How can a small protein complement a surface that mixes arginines and acidic residues with valines and tryptophans? Charged groups need partners or water, while nonpolar groups tend toward burial. This site on bacterial E2 family protein E poses both problems to a 77-residue helical minibinder.

Target: MSLLPRQDRRYLDGRGITVREVIEGGKKGVILTGITLPKGKYQVAQADILILLPPSYPEVAPDMFYAVPHLKLLAGQREPRCTQARQAFDGQNWQRWSRHNNQWRPGTDGIWTMLKRVEEALEVAAWSYAGIWVMV

Starting binder: HKKLSKEDKEILEDFKIIDKALDIISKIADKLESEDPELSKEYKILEFDGEVLAVKAFKKFLKKNGFKDPEELARNQ

The predicted pose of the binder on its target:
């Protein structure tokens, strides 16, 4: 039985995203494998993204997301802001991205909105700082 | 060639200030996590919203000045 509502499954299938569902230690996790990262921004071109589902999902929002490998910005060779925490899950040590969700619409939002937030977070993290420093 | 006015160079310095402010906000959030997790969460929301708005504003700044991206701006400075 899938951990995800039909709308989420349709969305992920439509994006061609491979999904693994894991239940471990009372936690329900959805792993989106091989998510393409913004070109030239991180030390790798793709990452796996873990979203932990709260018990009342999709009525209650997932809070944060997690990445493997641990992502570093090529500019400055440092991790993005608020990503120092780690979460053991599925035999791996995931980089936690503390990008909390404060706007959730039960009945409308789902993995599709979470993935959009993930993509936005990856895009805006420390964007252009090295470029700005060089220009000035 | 595209050269920034004095006013626009000052705006670039403001983006650096915003970047530093976001660093400070994130450090405060990290320090608060164990003792006041709810306030820590509020600071992290502020940091993320700040990143989103700063990038949005910077993209508008680039477009206003005729640049496609930060790399083009660097090449023209």
């Amino acid at each position: 039985m899938s951990l995800l509502p039909r709308q989420d499954r349709r969305y992920l299938d439509g994006r061609g995203i491979t999904v693994r569902e894991v239940i471990e230690g009372g936690k329900k996790g959805v792993i989106l494998t091989g998510i393409t990262l913004p070109k030239g921004k991180y030390q790798v071109a793709q990452a796996d993204i873990l979203i932990l589902l709260p018990p009342s999902y999709p009525e209650v929002a997932p809070d944060m997301f997690y990445a493997v490998p641990h992502l570093k910005l090529l500019a400055g060779q440092r991790e993005p802001r608020c990503t120092q925490a780690r979460q053991a899950f599925d035999g791996q040590n995931w980089q936690r991205w503390s990008r909390h969700n404060n706007q959730w619409r039960p009945g409308t939002d789902g993995i599709w909105t979470m993935l959009k937030r993930v993509e936005e977070a990856l895009e805006v993290a420390a964007w252009s700082y090295a470029g700005i420093w060089v220009m000035v | 060639h595209k050269k920034l006015s004095k006013e626009d160079k000052e705006i670039l310095e403001d983006f650096k200030i915003i970047d530093k402010a976001l660093d400070i906000i994130s450090k405060i959030a990290d320090k608060l996590e164990s003792e006041d997790p709810e306030l820590s969460k509020e600071y992290k929301i502020l940091e993320f919203d700040g990143e989103v708005l700063a990038v949005k504003a910077f993209k508008k700044f680039l477009k206003k000045n005729g640049f496609k991206d930060p790399e083009e701006l660097a090449r023209n400075q």

Every binding verdict here rests on predicted structures, so contacts and outcomes alike are computed rather than measured. Each round mutates the reference, the best design so far.

Round 1 considers D19→E, E33→Y, K41→S and F48→N in the binder. Worth it? Probably not; binding is predicted to fall sharply. Originally, D19 and E33 form salt bridges with target R81 and R96, K41 lies against target H100, and F48 rests on target R99, A121 and V124. The variant cannot be placed reliably, and no single mutation can be blamed.

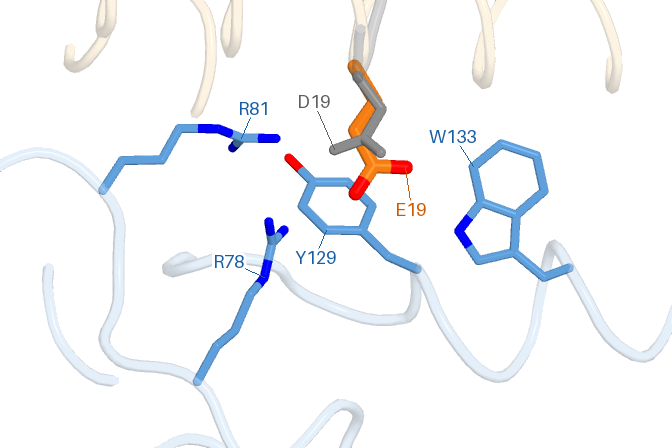
D19→E overlaid on the reference pose, with the old side chain gray, the new one orange, and target R78, R81, Y129 and W133 blue. Throughout, dashed lines are the polar contacts of just the one model drawn; a bond that most other predictions lack is treated as absent in the text.

True or false for round 2: F48→G with V55→I changes binding very little? False; predicted binding deteriorates greatly. Glycine removes the ring that covers target A121 and V124, while isoleucine enlarges a side chain touching target V124 and W127. Either could hurt, and no dependable pose emerges.

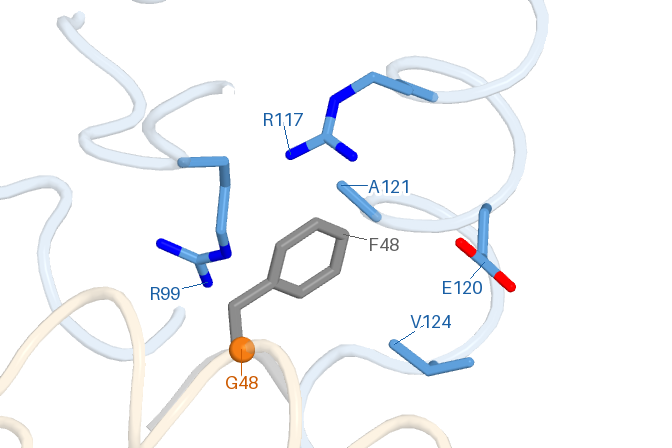
F48→G overlaid on the reference pose, near target R99, A121 and V124.

Is round 3's E47→Y variant worth synthesizing for tighter binding? Probably not; predicted binding looks unchanged. Tyrosine trades a salt bridge with target R81 for a hydrogen bond and also reaches target C82. The binder shifts, with gains and losses elsewhere that may cancel. The reference keeps E47.

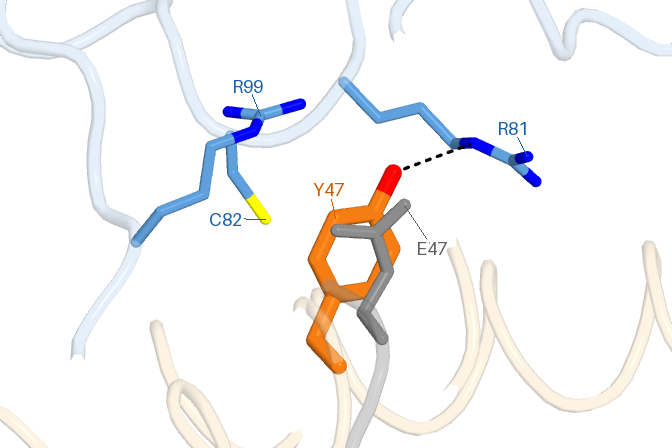
E47→Y beside target R81, C82 and R99.

How does predicted affinity respond to F48→Q in round 4? It falls. Glutamine still touches target R99 and hydrogen-bonds to the backbone of target H100, but leaves target A121 and V124 as the binder shifts. A polar bond seems poor compensation for uncovering that hydrophobic patch.

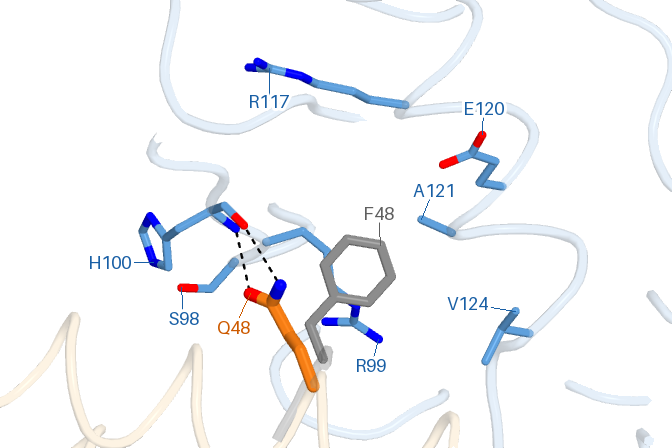
F48→Q among target R99, H100, A121 and V124.

Round 5 pairs F15→Y with E33→Q. Worth making? Probably not; a large loss of binding is predicted. Binder F15 has no consistent target partner, and neutralizing E33 rules out its salt bridge with target R96. Without a trustworthy pose, the cause remains open.

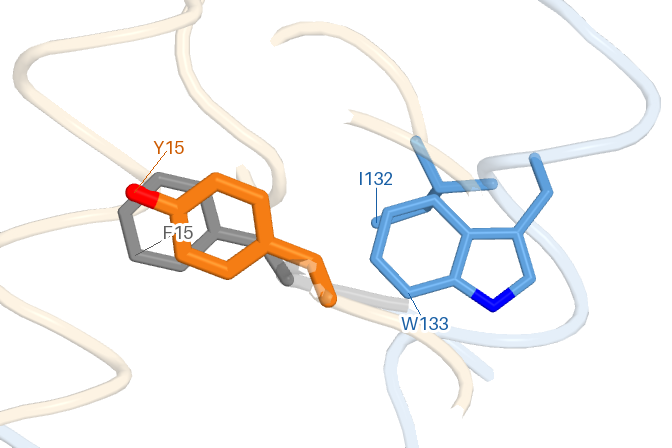
F15→Y near target I132 and W133.

True or false for round 6: K16→V with D19→S leaves binding much the same? False; predicted binding improves. K16 lies on target W133, whereas valine meets target I132. Serine keeps the backbone hydrogen bond to target R81 and replaces the salt bridge with another hydrogen bond. Binder V52 and L62 also gain contacts with target V124 and W127, so better nonpolar packing may contribute. Both mutations enter the reference.

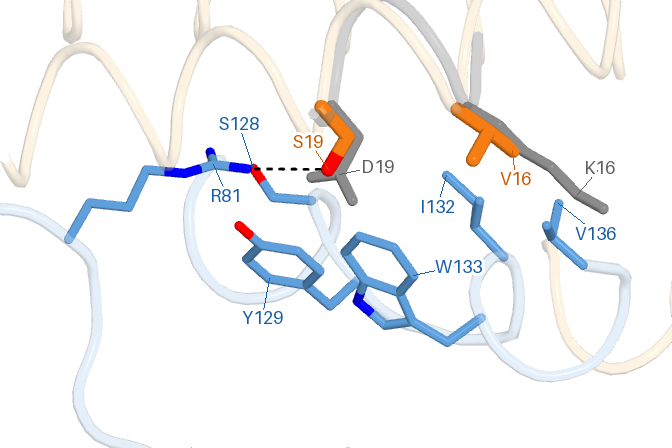
K16→V and D19→S with target R81, I132 and W133.

Does round 7's variant, K20→I with L22→Y, merit synthesis? No, it is expected to bind worse. Neither residue at binder position 20 holds a lasting target contact. L22 sits against target R81, which tyrosine only grazes, suggesting that the larger ring fits less well, though the two mutations are not separated.

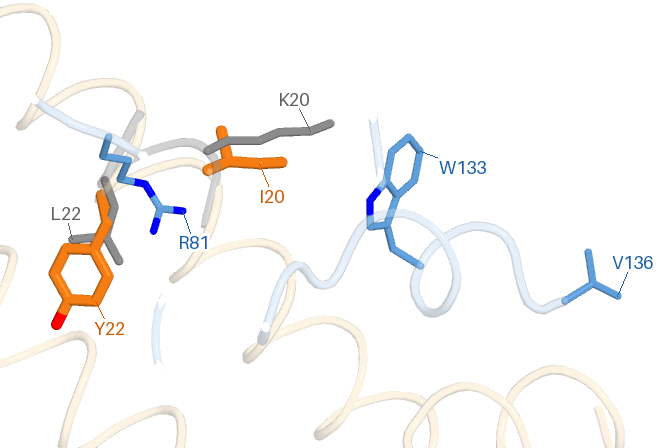
K20→I and L22→Y with target R81, W133 and V136.

What happens to predicted affinity with S26→W, E51→Q, K59→I and A74→L in round 8? It drops steeply. W26 adds contact with target C82, and L74 reaches target W127. However, position 51 loses its salt bridge with target R81 and hydrogen bond to target S128, and position 59 loses its bridge with target E123. The binder shifts, and its S19 lets go of target R81. The added packing apparently cannot repay these polar losses.

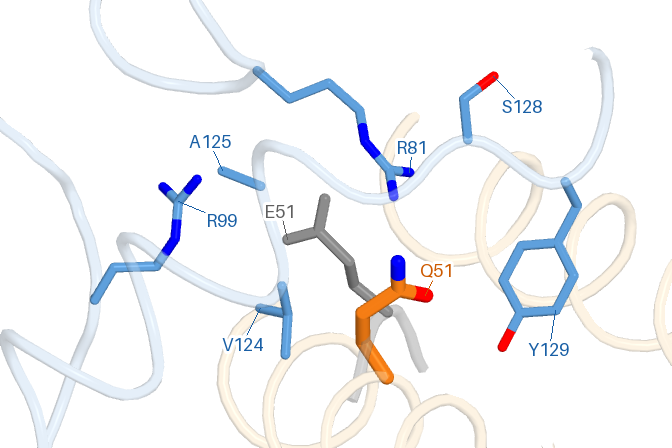
E51→Q near target R81, R99, V124 and S128.

Round 9 offers K41→L. Worth it? Probably not; binding is predicted to fall. Leucine touches target H100 just as lysine does, although binder V52 loses target E120. The contacts explain little, but positive charge may be useful near target D63.

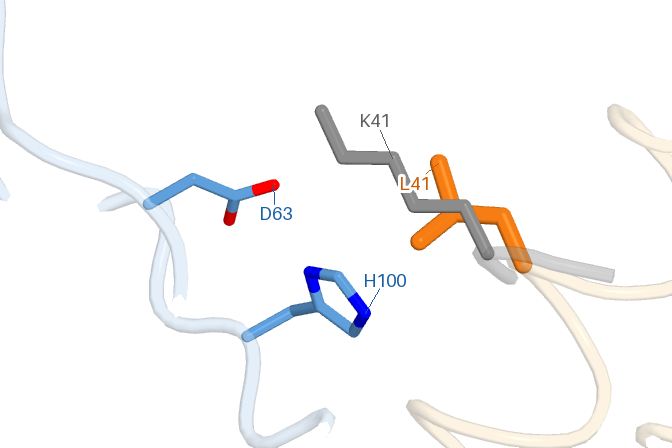
K41→L beside target D63 and H100.

True or false for round 10: K59→N hardly affects binding? False; modelled binding deteriorates severely. Lysine pairs its charged tip with target E123 and lies against target W127. The shorter, neutral asparagine does neither, and binder L62 and P70 also lose that tryptophan. Both reach and charge probably matter.

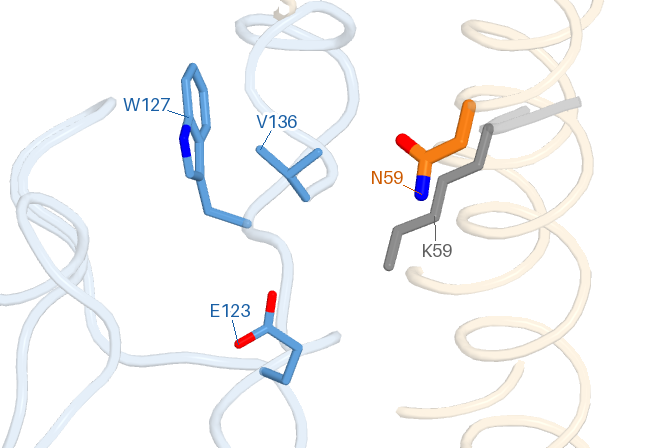
K59→N with target E123, W127 and V136.

Is round 11's combination of S19→D, E42→K, F48→E and F58→M worth synthesizing? No, it is predicted to bind far worse. D19 regains its salt bridge with target R81, M58 settles against target Y129 and I132, and position 42 still has no steady partner. E48 keeps target R99 but abandons target E120, A121 and V124, and the pose moves. Losing the F48 ring is a plausible contributor, given round 4.

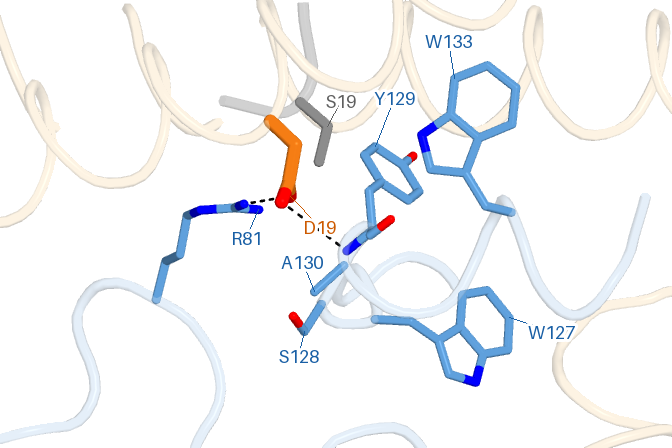
S19→D near target R81, S128, Y129 and A130.

Which way does predicted affinity go with K41→N and E51→L in round 12? It falls a long way. Asparagine stays on target H100 and adds a hydrogen bond to it. Leucine preserves packing against target V124 and S128 but cannot make glutamate's salt bridge or hydrogen bond. As in round 8, the charge of E51 may matter, though position 41 loses its charge too.

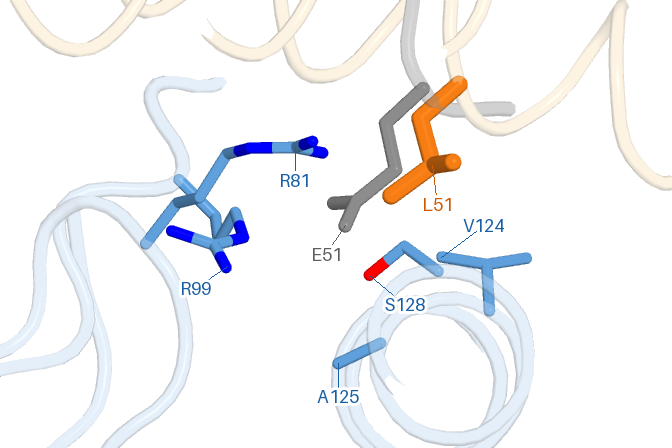
E51→L among target R81, R99, V124 and S128.

Round 13 brings S26→A, D30→E, K41→R and A54→L. Worth it? Probably, yes; a gain in binding is predicted. A26 remains against target R81, E30 rests on target Q84 where aspartate merely brushes it, and L54 makes a new contact with target S128. R41 keeps its packing on target H100, adding a hydrogen bond there and a salt bridge with target D63. Binder E51 also regains its bridge with target R99. Greater reach may help, but the credit belongs to the set, and all four join the reference.

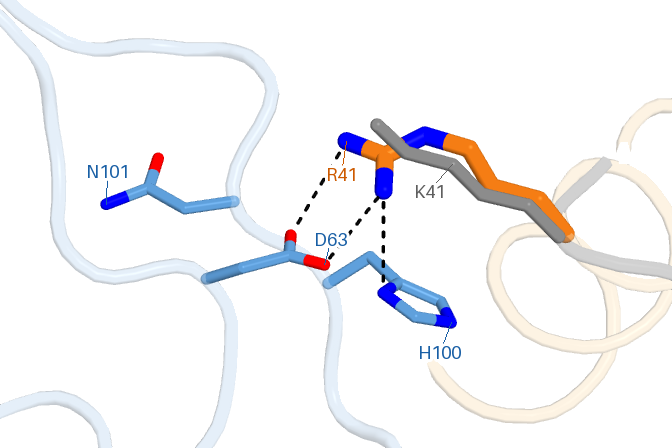
K41→R with target D63, H100 and N101.

True or false for round 14: F58→Q makes little difference to binding? False; computed binding improves. Phenylalanine touches target W127 and W133, while glutamine touches only the latter. Elsewhere, binder V16 gains target V134 and binder L62 gains target W133, though binder E51 loses packing against target S128. The slimmer side chain may let its neighbors settle more closely. Q58 is carried forward.

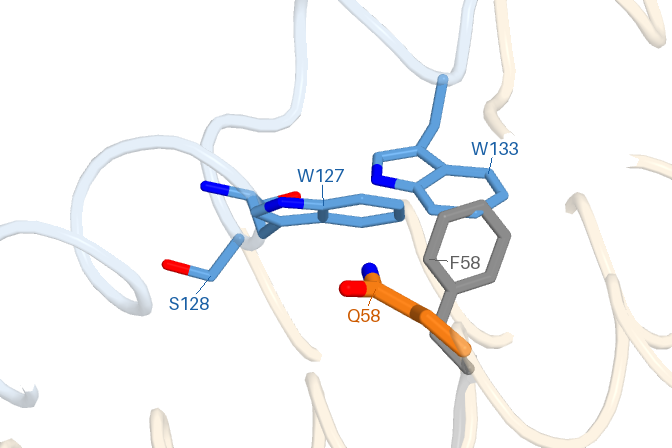
F58→Q beside target W127, S128 and W133.

Would round 15's L12→R with E47→V be worth making for tighter binding? No, much weaker binding is expected. Arginine keeps leucine's contact with target V136 but loses target W133. Valine touches target R81 without glutamate's salt bridge, and binder S19 loses its bonds to the target backbone. Since tyrosine is tolerated in round 3, position 47 may need reach or a polar group more than a charge, although R12 could also explain the drop.

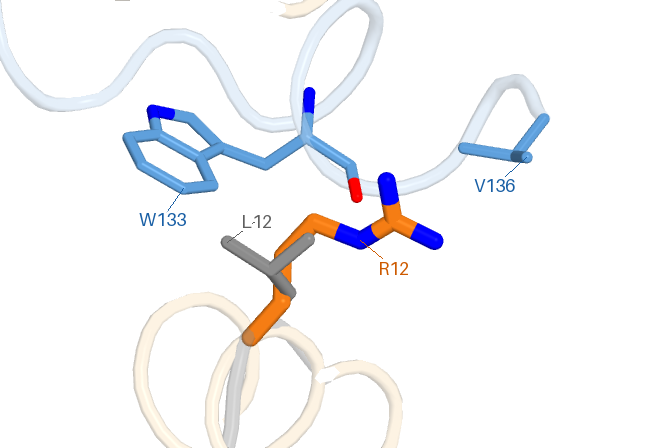
L12→R near target W133 and V136.

How does S19→Q change predicted affinity in round 16? It falls. Glutamine retains the backbone hydrogen bond to target R81 and the bond to the backbone of target S128. It loses serine's other bond to that arginine, along with hydrogen bonding and packing at target A130. The longer side chain seems less suited to this niche.

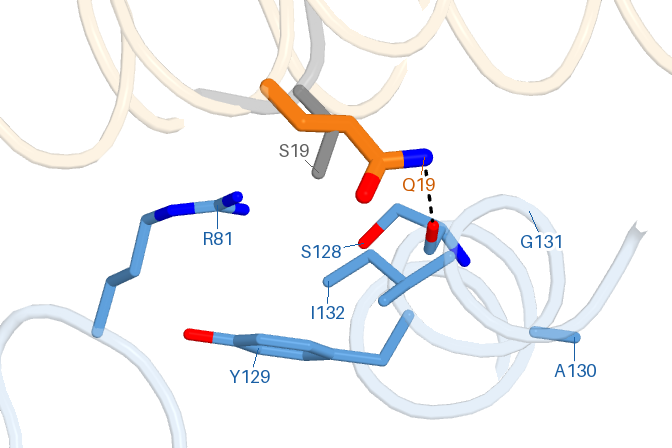
S19→Q among target R81, S128 and A130.

The best design is the reference from round 14, carrying K16→V, D19→S, S26→A, D30→E, K41→R, A54→L and F58→Q. Its interface is modelled with confidence, and it is predicted to bind far better than the start.

Final binder: HKKLSKEDKEILEDFVIISKALDIIAKIAEKLESEDPELSREYKILEFDGEVLLVKAQKKFLKKNGFKDPEELARNQ

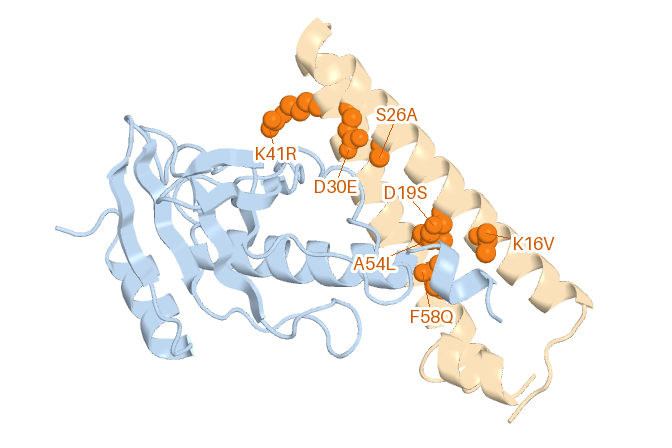
The final complex, with the target pale blue, the binder pale orange and side chains that differ from the start as orange spheres.

The predictions favor a binder that combines hydrophobic packing with well-placed charges. Binder F48 supplies an aromatic ring for target A121 and V124, with V52 and V55 alongside, while nonpolar binder L12, V16 and L62 cover the target's tryptophan-bearing end. Acidic binder D23, E47 and E51 surround target R81, supported by a small hydrogen-bonding residue at 19. Long positive side chains at binder positions 41 and 59 reach target D63 and E123, and glutamine is preferred to phenylalanine at 58. The predictions disfavor a polar residue at 48, leucine at 41, asparagine at 59 and glutamine at 19. Less certainly, because the evidence comes from combined mutations, they also discourage neutralizing E51 or replacing the leucines at 12 and 22.